# Side-chain changes in a nanobody modelled against a Streptomyces acyl carrier protein

The starting design was a 120-residue nanobody (VHH) directed at an acyl carrier protein from Streptomyces. All structures and binding effects were computed, not measured, and may be mistaken.

Target: MSGKDLTVGDVVEVIVELLATERDISAEAMMAELSTGGDMLPIDSLLLQEILVRVEERFDVQLPDTIETARSMASVRTFAEAIVDACRKEQQ

Starting design: QVQLQESGGGSVQAGGSLRLSCVASGSTSGIAIMDWYRQAPGKQRELVAGIRKGGRALYGDFVKGRFTISRDNAKNTVYLQMDSLKPEDTAVYYCAAVEKGSGGSRRTYWGHGTQVTVSS

A model of the two together, with the target as the first chain:
């Protein structure tokens, strides 16, 4: 899958997988917690970078070294959107 | 188990430069990433830059190429070179380190902070 085809849904899946692994629960349980847990995404800079690396590896893309950190940590959807936007700019 | 000590803060005029340093000591082998955060009065703490053990760095978008994070493994030291400083960069800058345990647990250590003041 090229970066041109990368979708917000693809990235959300990666984020949820990593969060689920950190908490030793299923991806389905993690998604349920995020749906009921409010707006804040509980990530630190290490998890932020691990997600970016996983996206690069899974989708064979290269992401820039700059990201909108405040909005990226607000929610899973906002983070996924920021990643997809960054990926499309890098390909331009 | 990890102690972090920042240095290099101070006062400069807009357009000036500063270099912050953070020395890590103690049981440092489990540290996966080291960061610089900043917090201005009345604002939330925000990530400025982080550098992983392997040397890859990530920056907040407000940095816009003005700051560079780097590390010296021989000295257990991480640096933040800050160029083209603006009054908006005035804040206390904190070094942080995230330790990752074998079970996937994480622990964050914080330094005491160093004041950076940029006058117009």
């Amino acid at each position: 899958m090229s970066g041109k085809d990368l979708t917000v849904g693809d990235v959300v899946e990666v984020i949820v997988e990593l969060l689920a692994t950190e908490r030793d629960i299923s991806a389905e349980a993690m998604m349920a917690e995020l749906s009921t847990g409010g707006d804040m995404l509980p990530i630190d800079s290490l998890l932020l970078q691990e997600i970016l690396v996983r996206v690069e590896e899974r989708f064979d893309v290269q992401l820039p070294d700059t990201i909108e950190t405040a909005r990226s940590m607000a929610s899973v959807r906002t983070f996924a959107e920021a990643i997809v936007d960054a990926c499309r700019k890098e390909q331009q | 188990q990890v102690q972090l000590q920042e240095s290099g803060g101070g006062s400069v005029q807009a357009g000036g430069s500063l270099r912050l340093s953070c020395v890590a000591s103690g049981s440092t082998s489990g540290i996966a990433i080291m960061d610089w955060y900043r917090q201005a009065p009345g604002k939330q703490r925000e990530l400025v830059a982080g550098i992983r053990k392997g040397g890859r760095a990530l920056y907040g978008d407000f940095v816009k190429g003005r700051f560079t994070i780097s590390r010296d493994n021989a000295k257990n030291t991480v640096y933040l070179q800050m160029d083209s400083l603006k009054p908006e960069d005035t804040a206390v800058y904190y070094c942080a380190a995230v330790e990752k345990g074998s079970g996937g647990s994480r622990r964050t250590y914080w330094g005491h902070g160093t004041q950076v003041t940029v006058s117009s």

Residues are numbered sequentially along each chain, not by an antibody scheme. The binder sat against the target helix carrying Ser45, Leu46 and Gln49. In CDR2, binder Tyr59 made backbone hydrogen bonds to target Asp65 and Ile67, with Leu58 packed alongside and Arg56 paired with target Glu56. In CDR3, Lys100 formed a salt bridge with target Glu50, and Arg106 with target Glu22 and Asp44.

Each mutant was made from, and compared with, the best design so far, called the parent.

## 1. Positions 52 and 59

With alanine in place of Arg52 and methionine in place of Tyr59, both in CDR2, predicted recognition of the target improved. Ala52 still packed on target Gln49. The backbone pairing shifted: Met59 bonded to target Ile67 and Thr69, leaving binder Ala57 paired with Asp65 and Ile67. Framework Glu46 also gained a salt bridge to target Arg71. The longer pairing may have helped, though neither change was tested alone. This mutant became the parent.

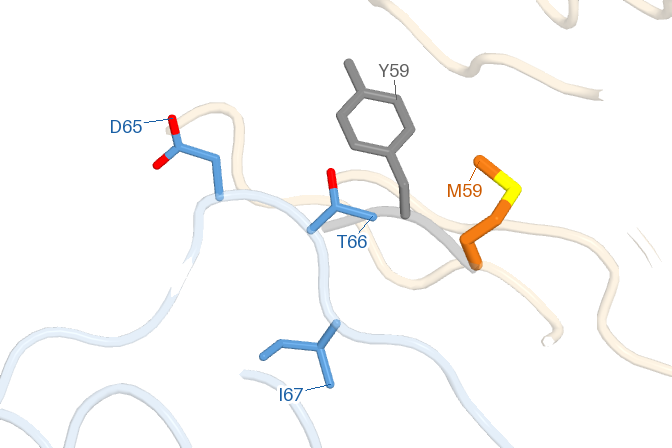
Methionine (new, orange) in place of Tyr59 (old, gray), with target Asp65, Thr66 and Ile67 (blue). Dashes in these pictures mark polar contacts in a single prediction; the text goes by what most predictions agree on, which may be fewer bonds.

## 2. Position 52

With tyrosine in place of Ala52, the complex was predicted to form less readily. The ring kept the contact with target Gln49 and reached Val53, so the contacts did not explain the decline. Alanine was retained.

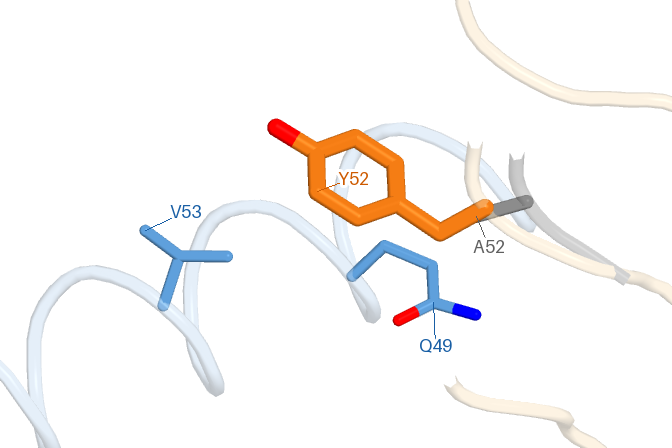
Tyrosine in place of Ala52, with target Gln49 and Val53.

## 3. Positions 57 and 98

Isoleucine in place of Ala57 and lysine in place of Val98 tightened the modelled hold on the target. Ile57 kept alanine's backbone bonds and packing on target Thr66. In CDR3, Val98 had packed on target Leu46, whereas Lys98 formed a salt bridge with Asp44 and a hydrogen bond to Ser45. Charge pairing and isoleucine's preference for extended backbone could each have contributed. Both changes were carried forward.

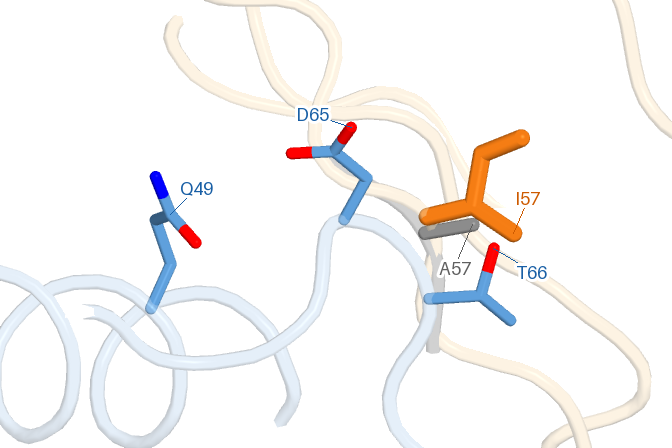
Isoleucine in place of Ala57, with target Gln49, Asp65 and Thr66.

## 4. Positions 57 and 106

In the mutant with alanine in place of Ile57 and tyrosine in place of Arg106, predicted recognition was far poorer, and no reliable pose emerged. Arg106 had bridged to target Glu22, Asp44 and Glu50, which neutral tyrosine cannot do. Alanine at 57 had supported a pose earlier, making the lost charge the likelier cause, though this was not isolated.

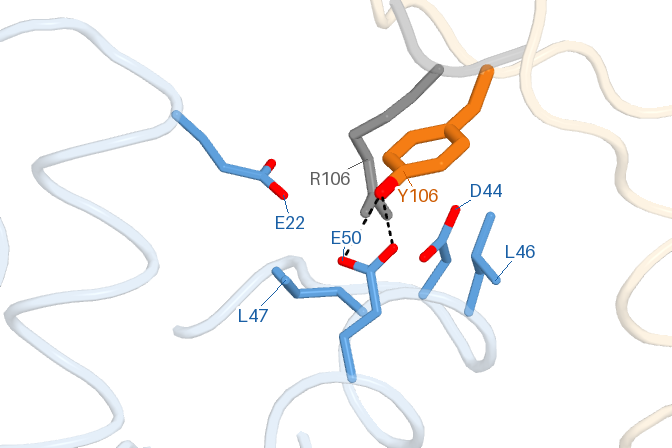
Tyrosine in place of Arg106, with target Glu22, Asp44, Leu46 and Glu50.

## 5. Position 100

With arginine in place of Lys100, the complex was expected to form more readily. Lysine had paired only with target Glu50. Arginine bridged to both Glu22 and Glu50 and packed on Leu46, while binder Arg106 gave up its own bridge to Glu50. The broad guanidinium group probably spanned the acidic side chains better than lysine's amine. This mutant became the parent.

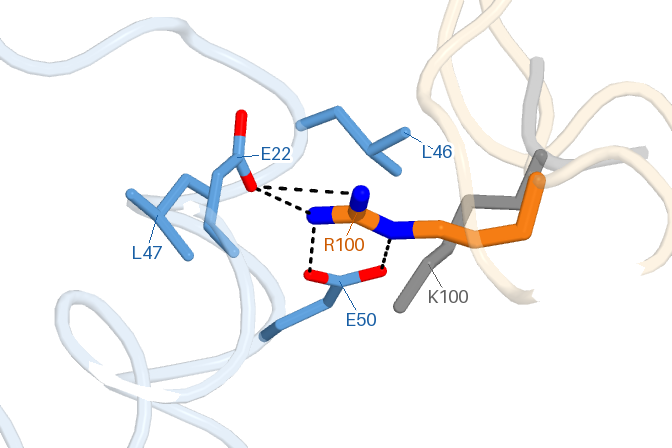
Arginine in place of Lys100, with target Glu22, Leu46 and Glu50.

## 6. Positions 57 and 58

Glutamate in place of Ile57 and phenylalanine in place of Leu58 left the predicted hold far looser, with no dependable placement of the binder. Ile57 had paired with the backbone of target Asp65, and Leu58 had packed on target Ser45, Leu48 and Ile67. Repulsion from Asp65, crowding by the ring, or both could have been responsible.

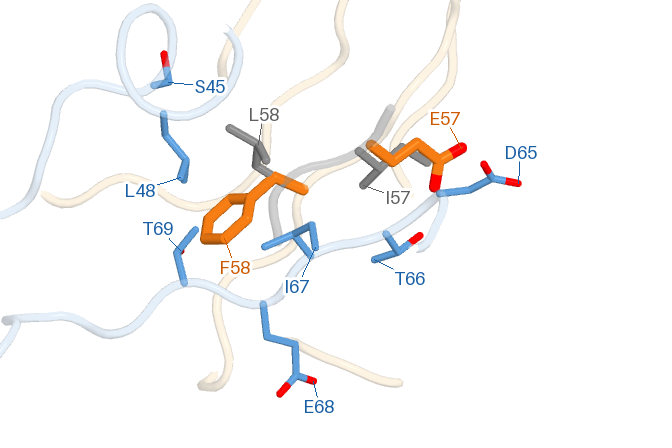
Glutamate in place of Ile57 and phenylalanine in place of Leu58, overlaid on the parent's pose near target Leu48, Asp65 and Ile67.

## 7. Positions 55 and 57

With threonine in place of Gly55 and valine in place of Ile57, modelled recognition was poorer than in the parent. Residue 55 still only grazed target Asp65, and valine kept isoleucine's backbone bonds and packing on Thr66. Binder Arg56, between them, lost its hydrogen bond to target Gln49, perhaps because the loop had adjusted.

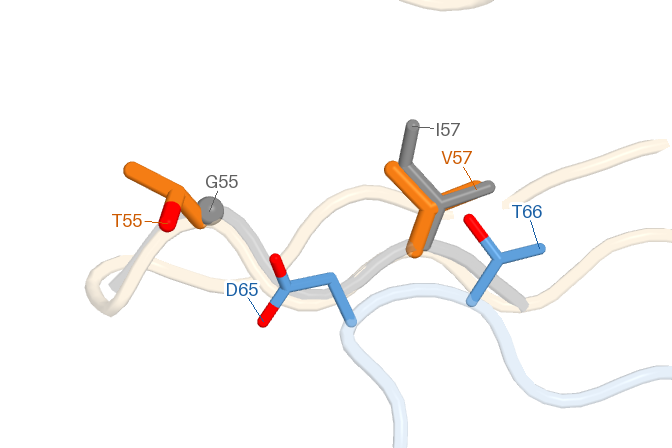
Threonine in place of Gly55 and valine in place of Ile57, with target Asp65 and Thr66.

## 8. Positions 58 and 100

With phenylalanine in place of Leu58 and isoleucine in place of Arg100, the complex was predicted to form far less readily. The binder took a different pose. Phe58 left the Leu48 and Ile67 patch for target Leu46, Gln49, Glu50 and Val53, while Ile100, unable to form salt bridges, lay against target Arg54 and Arg58. Either change could have displaced the binder.

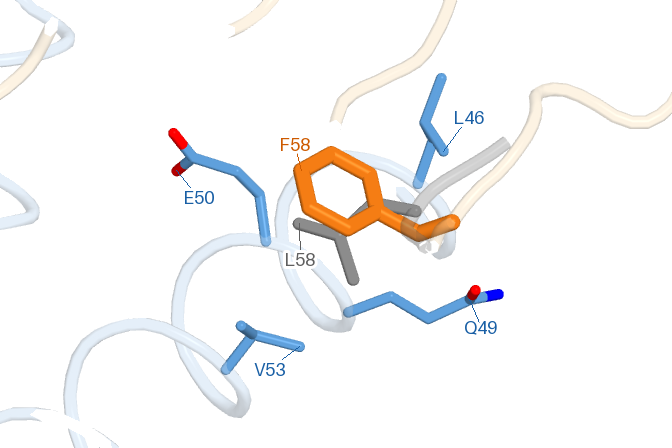
Phenylalanine in place of Leu58, with the parent overlaid on the new pose near target Leu46, Gln49, Glu50 and Val53.

## 9. Position 100

Proline in place of Arg100 greatly loosened the computed hold. Packing on target Leu46 survived, but this position's bridges to Glu22 and Glu50 did not. Binder Arg106 picked up Glu50, evidently without compensating. The result pointed to a need for positive charge here, although proline may also have constrained CDR3.

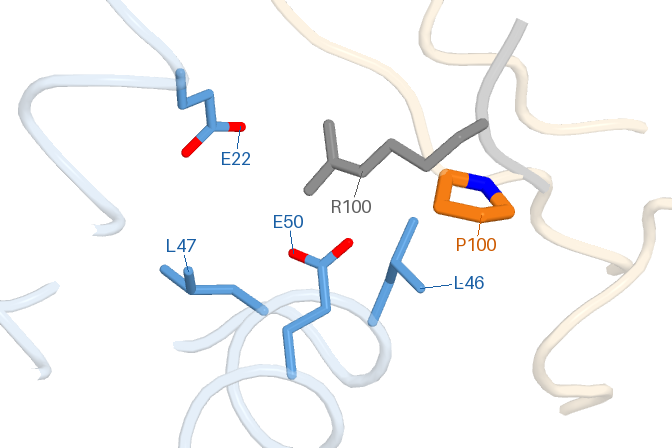
Proline in place of Arg100, with target Glu22, Leu46 and Glu50.

## 10. Positions 56 and 106

With phenylalanine in place of Arg56 and threonine in place of Arg106, predicted recognition fell sharply, and the pose was uncertain. Arg56 had bridged to target Glu56, packed on Leu52 and hydrogen-bonded to Gln49 and the Pro64 backbone. Arg106 had bridged to target Glu22 and Asp44. Neither replacement can form a salt bridge, so both ends of the interface probably suffered.

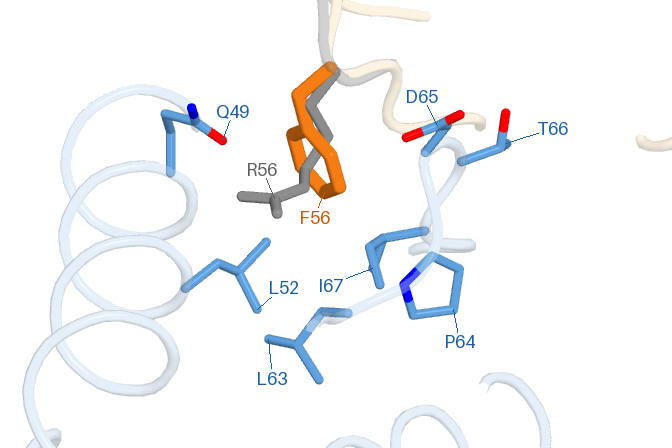
Phenylalanine in place of Arg56, overlaid on the parent's pose near target Gln49, Leu52 and Pro64.

## 11. Positions 55 and 57

With aspartate in place of Gly55 and threonine in place of Ile57, the modelled complex formed much less readily. Neither new residue kept steady contact with the target, and position 57's backbone bonds to Asp65 and Ile67 were gone. An added acid near target Asp65 may have pushed the loop away, but threonine's share was unknown.

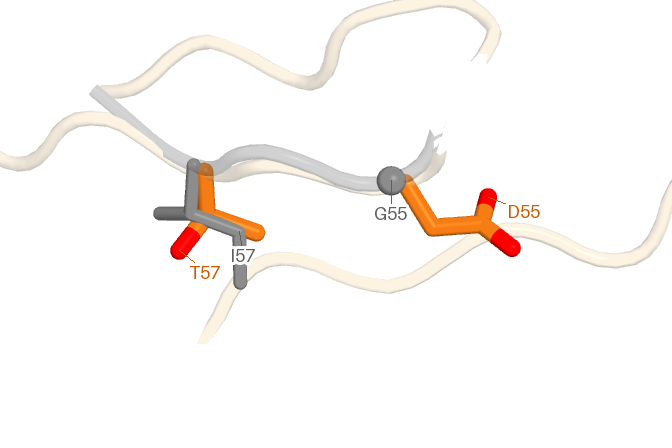
Aspartate in place of Gly55 and threonine in place of Ile57, with the parent overlaid on the new pose and no target residue close enough to draw.

## 12. Position 58

Aspartate in place of Leu58 left the expected hold far looser, and no credible pose was found. Leucine had covered target Ser45, Leu48 and Ile67. A carboxylate on this largely nonpolar patch would shed water without gaining a counter-charge, which probably explained the loss.

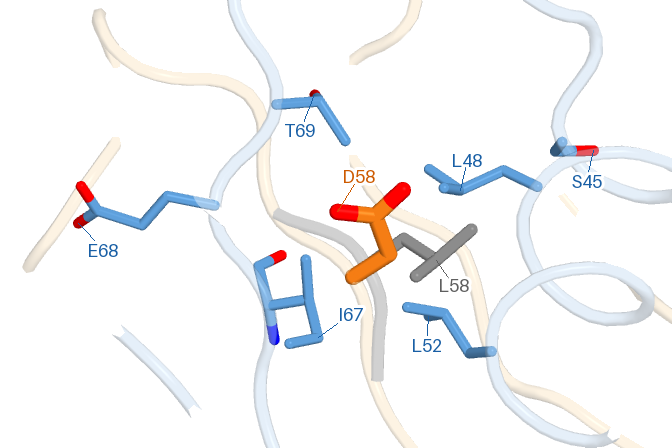
Aspartate in place of Leu58, overlaid on the parent's pose near target Ser45, Leu48 and Ile67.

## 13. Positions 32 and 100

In the mutant with threonine in place of Ala32 and glutamate in place of Arg100, predicted recognition was far poorer, with no settled pose. Ala32, in CDR1, had only brushed target Leu46. The charge reversal facing target Glu22 and Glu50 was the more plausible cause, though it was not tested alone.

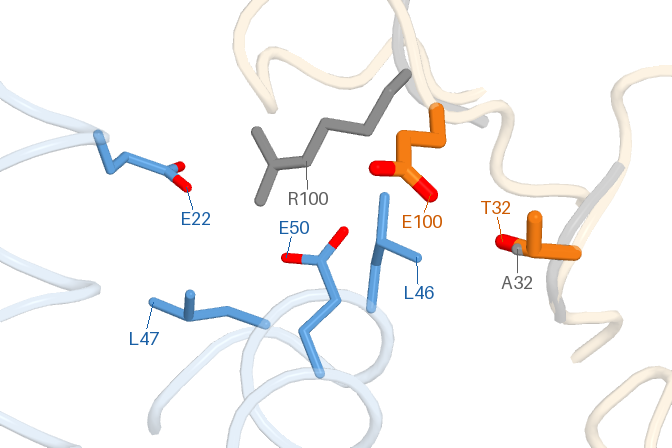
Threonine in place of Ala32 and glutamate in place of Arg100, overlaid on the parent's pose near target Glu22, Leu46 and Glu50.

## 14. Positions 98 and 100

With leucine in place of Lys98 and asparagine in place of Arg100, the complex was expected to form far less readily. Both still packed on target Leu46, and Leu98 also touched Asp44 and Ser45. Their salt bridges to target Asp44, Glu22 and Glu50 were lost, suggesting that packing could not substitute for charge.

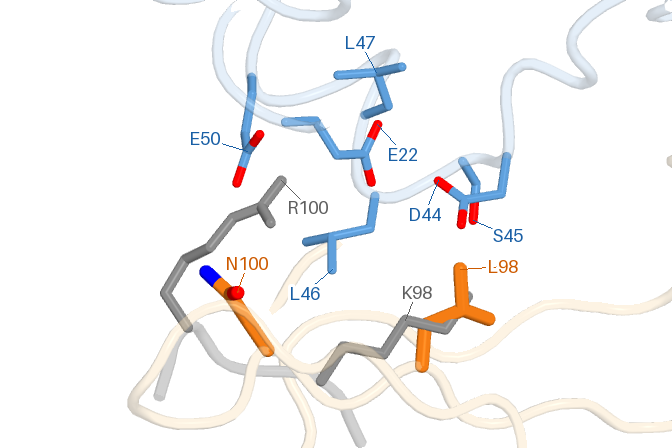
Leucine in place of Lys98 and asparagine in place of Arg100, with target Glu22, Asp44, Leu46 and Glu50.

## 15. Positions 57 and 59

Alanine in place of Ile57 and tyrosine in place of Met59, both starting residues, greatly loosened the predicted hold. Ala57 lost the backbone pairing, and Tyr59 bonded to target Asp65, as it had originally, instead of Ile67 and Thr69. Framework Glu46 lost its bridge to target Arg71. Since Ala57 had paired normally alongside Met59, tyrosine probably favored the original alignment.

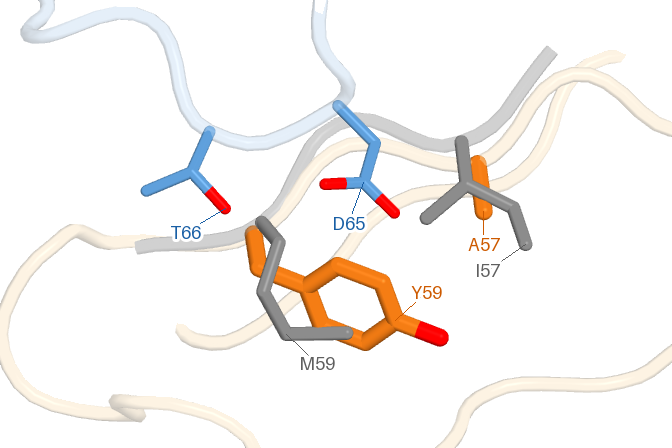
Alanine in place of Ile57 and tyrosine in place of Met59, with the parent overlaid on the new pose near target Asp65 and Thr66.

## 16. Position 106

With aspartate in place of Arg106, computed recognition was poorer than in the parent. Packing on target Leu46 remained, but the bridges to Glu22 and Asp44 vanished, and binder Arg100 also lost Glu22. The reversed charge presumably suited this acidic patch poorly, although it cost less than proline at 100.

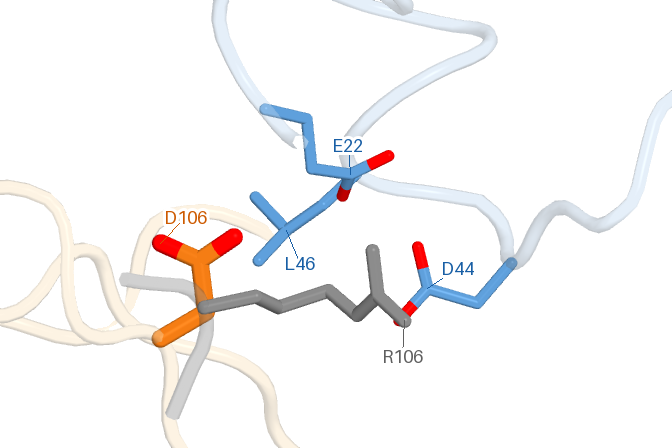
Aspartate in place of Arg106, with target Glu22, Asp44 and Leu46.

## 17. Positions 59 and 100

With glutamine in place of Met59 and tyrosine in place of Arg100, the complex was predicted to form much less readily. In an altered pose, Gln59 made a backbone hydrogen bond to target Gln49 instead of pairing with Ile67 and Thr69. Tyr100 exchanged arginine's salt bridges for a hydrogen bond to target Glu50 and packing on Arg54. The two effects could not be separated.

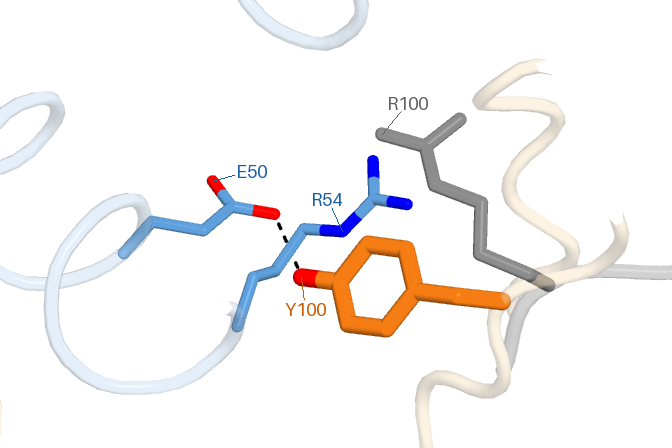
Tyrosine in place of Arg100, with the parent overlaid on the new pose near target Glu50 and Arg54.

## 18. Positions 33 and 98

Leucine in place of Ile33 and asparagine in place of Lys98 left the modelled hold far looser. In CDR1, Leu33 kept the packing on target Ser45 and Leu46 and added Gln49. Asn98 touched only Leu46, losing the bonds to target Asp44 and Ser45, and binder Arg100 lost Glu22. Removing lysine's charge seemed the likelier cause, though leucine could not be excluded.

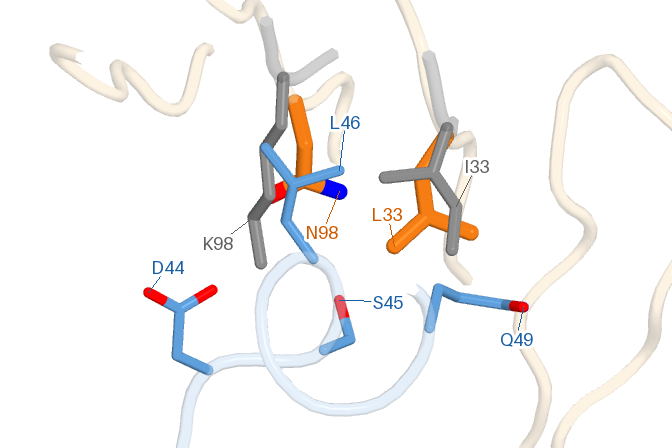
Leucine in place of Ile33 and asparagine in place of Lys98, with target Asp44, Ser45, Leu46 and Gln49.

## Final design and the target's preferences

Mutant 5 was the best overall, carrying Ala52, Ile57, Met59, Lys98 and Arg100. It was predicted to bind far better than the starting design, with a confidently modelled interface.

Final design: QVQLQESGGGSVQAGGSLRLSCVASGSTSGIAIMDWYRQAPGKQRELVAGIAKGGRILMGDFVKGRFTISRDNAKNTVYLQMDSLKPEDTAVYYCAAKERGSGGSRRTYWGHGTQVTVSS

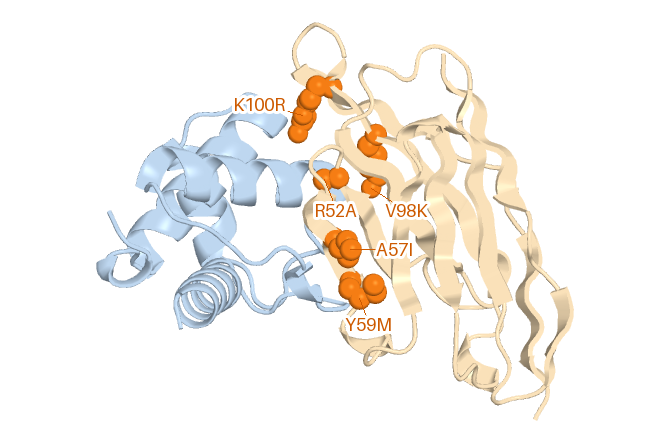
The final complex, with the target pale blue, the binder pale orange and side chains that differ from the start as orange spheres.

The predictions favored long, positive CDR3 side chains around target Glu22, Asp44 and Glu50: lysine at 98 and arginine at 100 and 106. In CDR2, they favored backbone pairing with target Asp65, Ile67 and Thr69, obtained with Ile57 and Met59, and leucine at 58 against target Leu48 and Ile67. Alanine was preferred to tyrosine at 52. Binder Arg56 supplied a bridge to target Glu56, although its contribution was never isolated.

The predictions argued against neutralizing or reversing the CDR3 charges and against aspartate at 58. On evidence from paired changes only, they also disfavored acids at 55 or 57, phenylalanine at 58 and a return to tyrosine at 59. Extra packing did not make up for lost salt bridges or backbone pairing.